User: The target is the ribonuclease P protein component from Syntrophobacteraceae: MTETRSGLPMGPNKRDDHRFRPHERLRKRSEYLRVKGEGRRLPCQRFVVNVAPNGLDHHRLGLIVQKRFWNAVQRNRIKRCLREWFRLHKHRLPGPGKDIVVIARPGVERLKMPEMAEQLNRCLGMHPKRRS

The starting design is a 79-residue minibinder: MTENQKEKQRILAELEALWDEFEELEKQNPGNEEFEKLYTDFYFYYSMFAALYVEDEDDAPPDFDFDSDFAAEAKKFAN

The two are predicted to dock like this:
Amino acid sequence: MTETRSGLPMGPNKRDDHRFRPHERLRKRSEYLRVKGEGRRLPCQRFVVNVAPNGLDHHRLGLIVQKRFWNAVQRNRIKRCLREWFRLHKHRLPGPGKDIVVIARPGVERLKMPEMAEQLNRCLGMHPKRRS
Amino acid sequence: MTENQKEKQRILAELEALWDEFEELEKQNPGNEEFEKLYTDFYFYYSMFAALYVEDEDDAPPDFDFDSDFAAEAKKFAN
Repeated sequence: MTETRSGLPMGPNKRDDHRFRPHERLRKRSEYLRVKGEGRRLPCQRFVVNVAPNGLDHHRLGLIVQKRFWNAVQRNRIKRCLREWFRLHKHRLPGPGKDIVVIARPGVERLKMPEMAEQLNRCLGMHPKRRS
Repeated sequence: MTENQKEKQRILAELEALWDEFEELEKQNPGNEEFEKLYTDFYFYYSMFAALYVEDEDDAPPDFDFDSDFAAEAKKFAN
């Protein structure tokens, strides 16, 4: 069993545009309520997803993972997976900027990140591309 | 605990009790689209309140006006 793979450089990826930045987060109650009231609900299995146009040049994400169903470790994992999904896939959303509110539903804790991404990409109308 | 935090916890306790009622009503109303809409609205509001206001200790008191009386609406679906 080999323990290392020498010769794999890591330098160019330190600052890629797949980061989840503060201006990409919904934080205020009014922002979440606007998405619910002005947007539309998308069918999704382990999530409640609402989407509305935001008039910006970028997409924003609001996450809701409540204590009723999950302890802190589980909630942090779910949030991390959802932020990673947004960070990696936000560039594939069509059209002008959208606000997306994602609320976790019971059962999501049993999904791996790729399974969460598949559900979210499907309901948002974006399918994973093969990496070549 | 600040007066703000006490009010948030009081509201959360009321919402938790109502959530238990909604879970029971869901079992009694399988496939009912009107109930599913009400429950989804409640799920959104509860989840938003719990995640944004209870867990964020720096928040001012919620300027939270329930336009819908979820308790009264839920009674329409009780046996």

How does it sit on the target?

Reply: It has no reliably predicted placement. Every structure and binding verdict here comes from computation rather than measurement.

User: Categorise the binder mutation Tyr45Asp: affinity-enhancing, affinity-reducing, or affinity-neutral.

Reply: Strongly affinity-enhancing, by prediction, so this mutant becomes the current lead. The binder now takes a defined position, with Asp45 on helix 2 forming a salt bridge to target Lys36. A negative charge plausibly helps orient it against this basic surface.

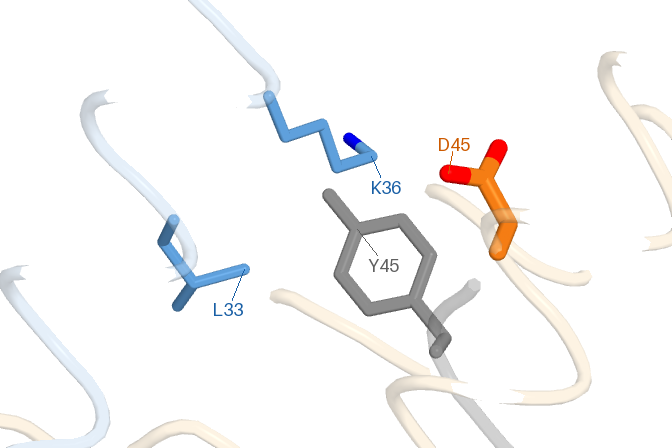
Tyr45Asp beside target Leu33 and Lys36, with the old side chain gray, the new one orange and target residues blue. Here and below, any dashes link polar atoms that lie close in one sampled model; the description keeps to bonds found in a majority of the models.

User: Trp19Tyr with Asp41Asn: keep or toss, binding-wise?

Reply: Keep both; predicted binding improves. On helix 1, the smaller Tyr19 ring rests against target Phe69, as tryptophan does. On helix 2, neutral Asn41 replaces a salt bridge to target Arg41 with a hydrogen bond. Binder Tyr39 and Phe64 also gain contact with target Arg105 and Lys36, respectively. Neither mutation can be credited alone.

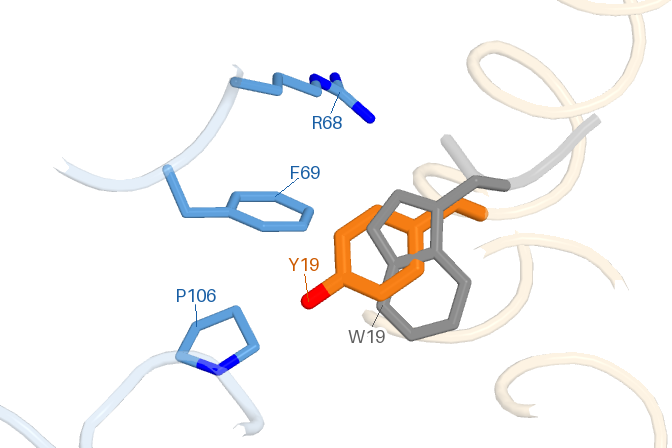
Trp19Tyr near target Arg68, Phe69 and Pro106.

User: How do Tyr19Ile and Ala60Leu alter the way the binder recognises the target?

Reply: Modelled recognition worsens sharply, so the current lead stays. Ile19 still meets target Phe69, but without an aromatic ring, and loop residue 60 loses its faint touch on target Arg29. The binder shifts, and its Tyr46, Ser47 and Met48 lose contacts with target Arg68, Gln66 and Tyr32, respectively. Either mutation could be responsible.

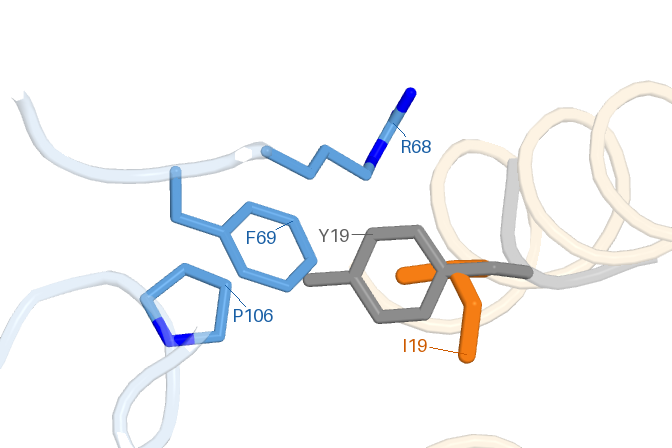
Tyr19Ile near target Arg68, Phe69 and Pro106.

User: What is the net effect of giving the current lead Asp45Tyr and Asp67Trp?

Reply: A net gain in predicted binding, and both carry forward. Position 45 trades its salt bridge, by now to target Arg41, for packing against target Lys36. Loop residue 67 gives up salt bridges to both and finds no lasting contact. Binder Thr40 gains a hydrogen bond to target Arg41, while binder Asn41 switches to target Lys36. These exchanges don't clearly explain the gain, but they suggest that aspartate's value at 45 depends on context.

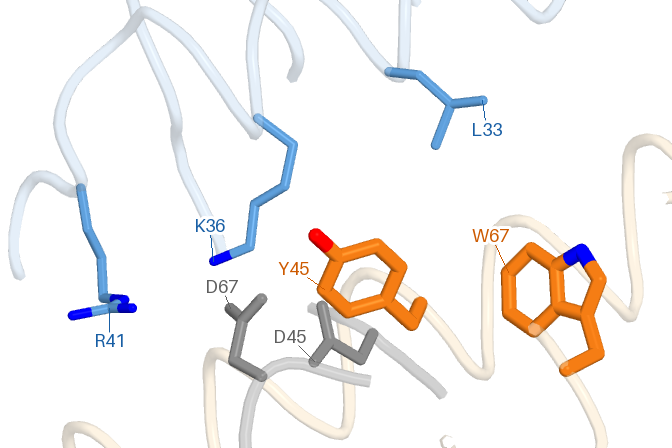
Asp45Tyr and Asp67Trp with target Leu33, Lys36 and Arg41.

User: True or false: Tyr39Trp with Phe44Leu makes a weaker binder.

Reply: False; predicted binding barely shifts, and neither is kept. On helix 2, Trp39 preserves the packing against target Arg105. Leu44, like phenylalanine, lies against target Lys36, Asn50 and Ile103, so that patch appears not to require a ring.

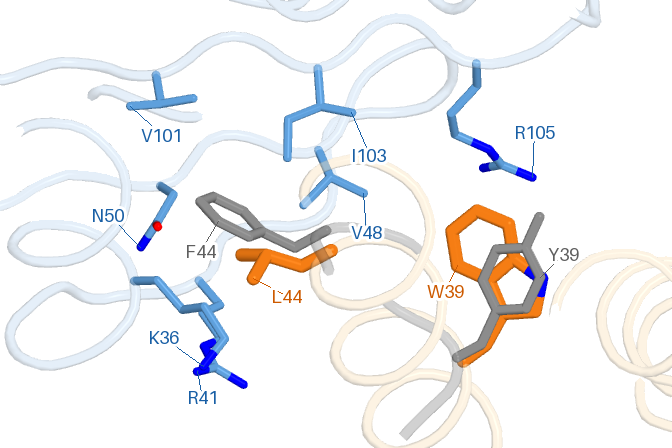
Phe44Leu and Tyr39Trp with target residues including Lys36, Asn50, Ile103 and Arg105.

User: Which affinity category fits Tyr46Asp?

Reply: Strongly affinity-reducing in the prediction, so it is dropped. Tyr46, on helix 2, hydrogen-bonds to target Gln66 and Arg68 and lies against that glutamine. Aspartate offers only a salt bridge to the arginine, and binder Glu16, Tyr39 and Glu55 lose packing too. Charge apparently cannot replace tyrosine's reach and broad surface.

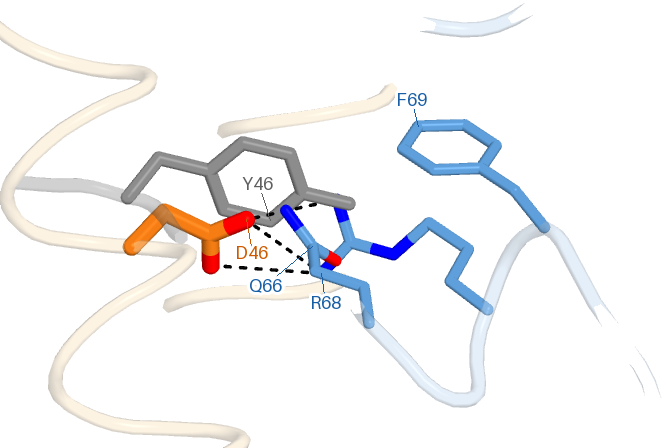
Tyr46Asp near target Gln66, Arg68 and Phe69.

User: Ser47Leu: keep or toss?

Reply: Toss; computed binding is far worse. Ser47, on helix 2, nestles against target Gln66 and hydrogen-bonds to it, whereas the mutant has no dependable placement. Leucine lacks the hydroxyl and is probably too bulky here.

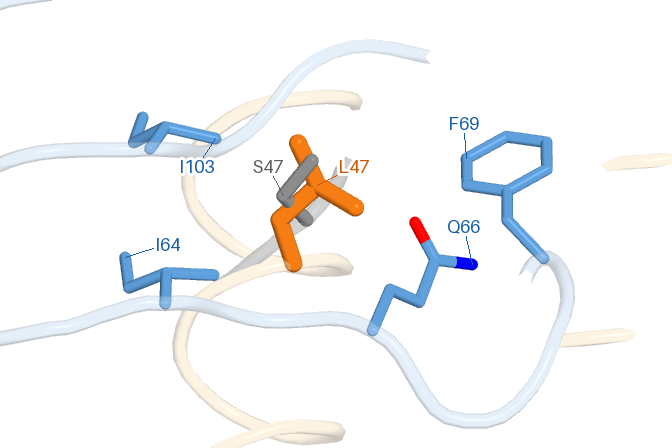
Ser47Leu among target Ile64, Gln66, Phe69 and Ile103.

User: How do Met48Trp and Leu52Val affect recognition?

Reply: Predicted recognition worsens, and the current lead stands. Both helix 2 positions still touch target Arg29 and Tyr32. Trp48 gains a hydrogen bond to that arginine's backbone, while position 52 loses its own bond to the same residue. Binder Glu55 also lets go of target Gln66 and Lys67, so the reshaped side chains may disturb the fit further along the helix.

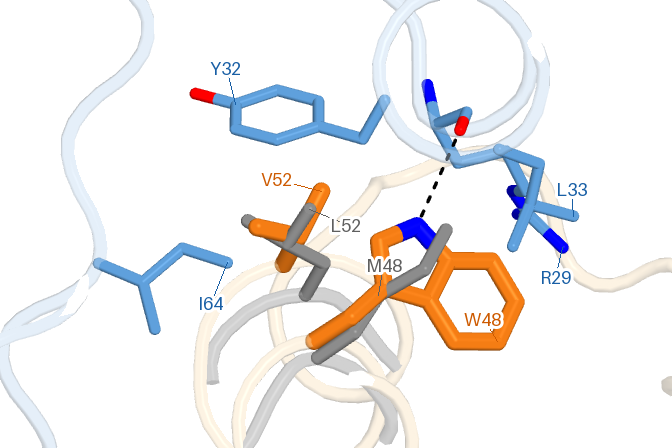
Met48Trp and Leu52Val with target Arg29, Tyr32, Leu33 and Ile64.

User: What is the net effect of Asn41Asp plus Met48Leu?

Reply: No net effect is predicted, so neither carries forward. Asp41 turns a hydrogen bond with target Lys36 into a salt bridge. Leu48 keeps target Tyr32 and Leu33 and exchanges Arg29 for Ile64, seemingly a fair hydrophobic substitute for methionine.

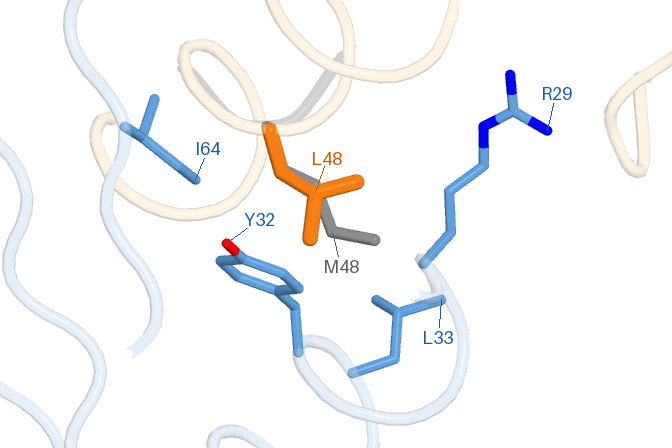
Met48Leu near target Arg29, Tyr32, Leu33 and Ile64.

User: True or false: Tyr46Ala with Ser47Tyr weakens binding.

Reply: True; predicted binding becomes much weaker, and the pair is discarded. The mutant cannot be placed with confidence. It removes both side chains that hydrogen-bond to target Gln66, probably leaving a gap at 46 and crowding at 47.

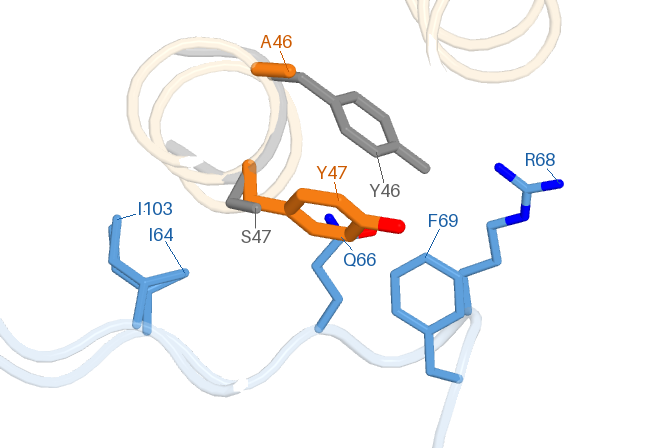
Ser47Tyr and Tyr46Ala, laid onto the earlier design's pose, near target Gln66, Arg68 and Phe69.

User: Categorise Glu36Asp, Lys37Leu and Phe44Asp together.

Reply: Affinity-neutral, as modelled, leaving the current lead unchanged. On helix 2, binder position 36 makes no stable contact either way, and 37 loses only a glancing one with target Arg41. Asp44 forms salt bridges to target Lys36 and Arg41 and a hydrogen bond to target Asn50, which may offset losing the ring.

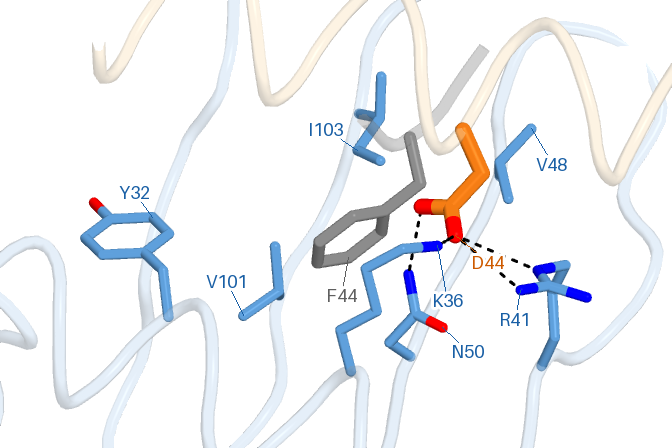
Phe44Asp among target residues including Lys36, Arg41, Val48 and Asn50.

User: Glu16Asp, Glu26Leu and Tyr39Phe: keep or toss?

Reply: Either; expected binding is about the same, so the current lead stays. On helix 1, Asp16 adds a salt bridge and a backbone hydrogen bond to its packing with target Arg68, while Leu26 forfeits a salt bridge to target Arg105. Phe39 still leans on target Arg105, and binder Tyr46 loses its hydrogen bond to target Gln66. Gains and losses may cancel.

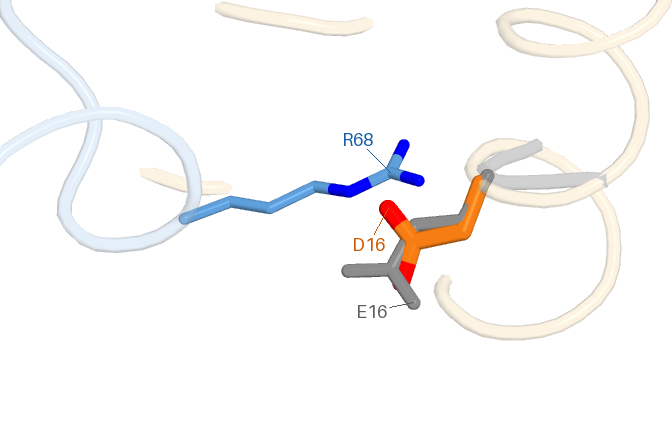
Glu16Asp beside target Arg68.

User: How do Tyr39Thr and Glu55Lys change recognition?

Reply: It is predicted to worsen greatly, so both are rejected. In the current lead, Tyr39 meets target Arg105, and Glu55, on helix 2, touches target Gln66 and hydrogen-bonds to the backbone of target Lys67. The mutant finds no convincing position. Lysine may be repelled by this basic stretch, though losing the ring at 39 could also matter.

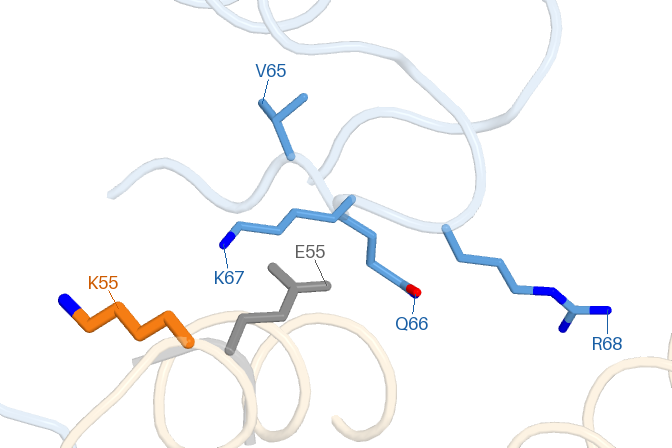
Glu55Lys, laid onto the earlier design's pose, near target Val65, Gln66, Lys67 and Arg68.

User: What is the net effect of Glu16Asp, Asp56Ala and Trp67Asp?

Reply: A net gain in computed binding, making this mutant the current lead. Asp16 again adds a salt bridge and backbone hydrogen bond to target Arg68. Asp67 replaces an unengaged tryptophan and pairs with target Lys36, while Ala56, on helix 2, surrenders a salt bridge to target Arg29. The new charge pairs plausibly outweigh the losses, but no mutation is isolated.

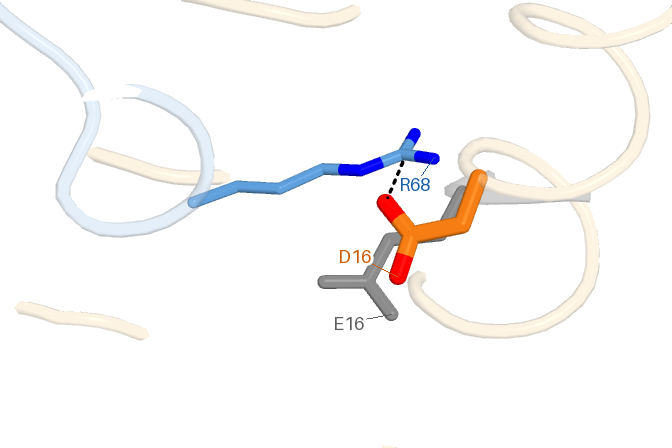
Glu16Asp with target Arg68.

User: True or false: Phe44Ala with Asp65Ala makes a weaker binder.

Reply: False; modelled binding hardly moves, and neither is adopted. Ala44 retains target Arg41 but loses target Lys36, Val48, Asn50 and Ile103. Binder Met48 picks up that isoleucine, perhaps compensating. Loop residue 65 keeps its backbone hydrogen bond to target Lys36 without the acidic side chain.

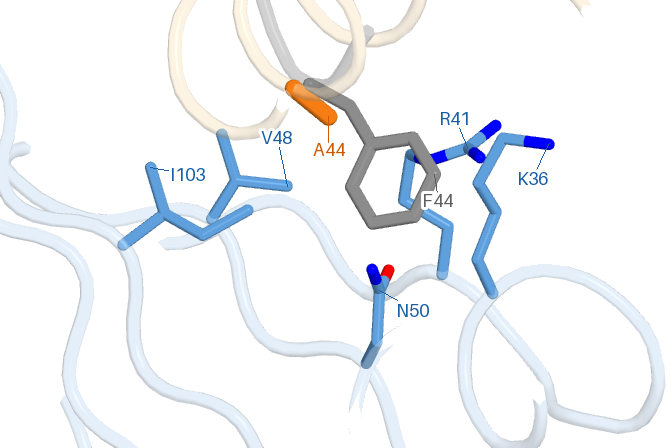
Phe44Ala among target Lys36, Arg41, Val48, Asn50 and Ile103.

User: Categorise Tyr19Phe with Tyr45Trp.

Reply: Strongly affinity-reducing, by prediction, so neither is kept. Phe19 still meets target Phe69 and adds Pro106. The larger Trp45 keeps target Lys36 but loses tyrosine's packing and hydrogen bond with target Arg41. The binder shifts, and its Asp16, Ser47 and Asp58 lose contacts. Both mutations remove a hydroxyl, and either might cause the shift.

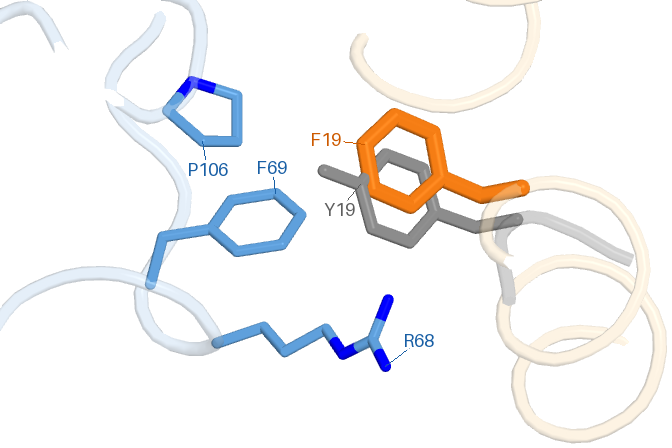
Tyr19Phe near target Arg68, Phe69 and Pro106.

User: Which design is best overall?

Reply: The one that differs from the start by Glu16Asp, Trp19Tyr, Asp41Asn and Asp56Ala. It has a confidently modelled interface and far better predicted binding than the start: MTENQKEKQRILAELDALYDEFEELEKQNPGNEEFEKLYTNFYFYYSMFAALYVEAEDDAPPDFDFDSDFAAEAKKFAN

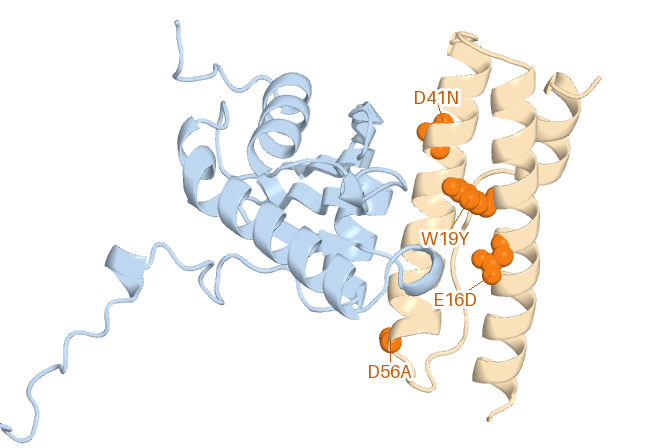
The final complex, with the target pale blue, the binder pale orange and side chains that differ from the start as orange spheres.

User: What does this target want from a binder?

Reply: The predictions favor a closely fitted helix flanked by acidic residues. On helix 2, Tyr46 and a small, polar Ser47 engage target Gln66, Tyr43 covers target Phe69 and Ile103 through Pro106, and Tyr45 meets target Lys36 and Arg41. Medium-sized hydrophobic residues at 48 and 52 suit the patch around target Tyr32, Leu33 and Ile64. On helix 1, Tyr19 rests against target Phe69. Around these, Asp16 and Asp20 pair with target Arg68, Asp58 with target Arg29, and Asp67 with target Lys36. Binder position 44 tolerates varied side chains despite its broad contact.

The predictions disfavor replacing Tyr46 or adding bulk at 47. Lysine at 55, tryptophan at 45 or 48, and isoleucine or phenylalanine at 19 also look risky, although each appears only alongside another mutation.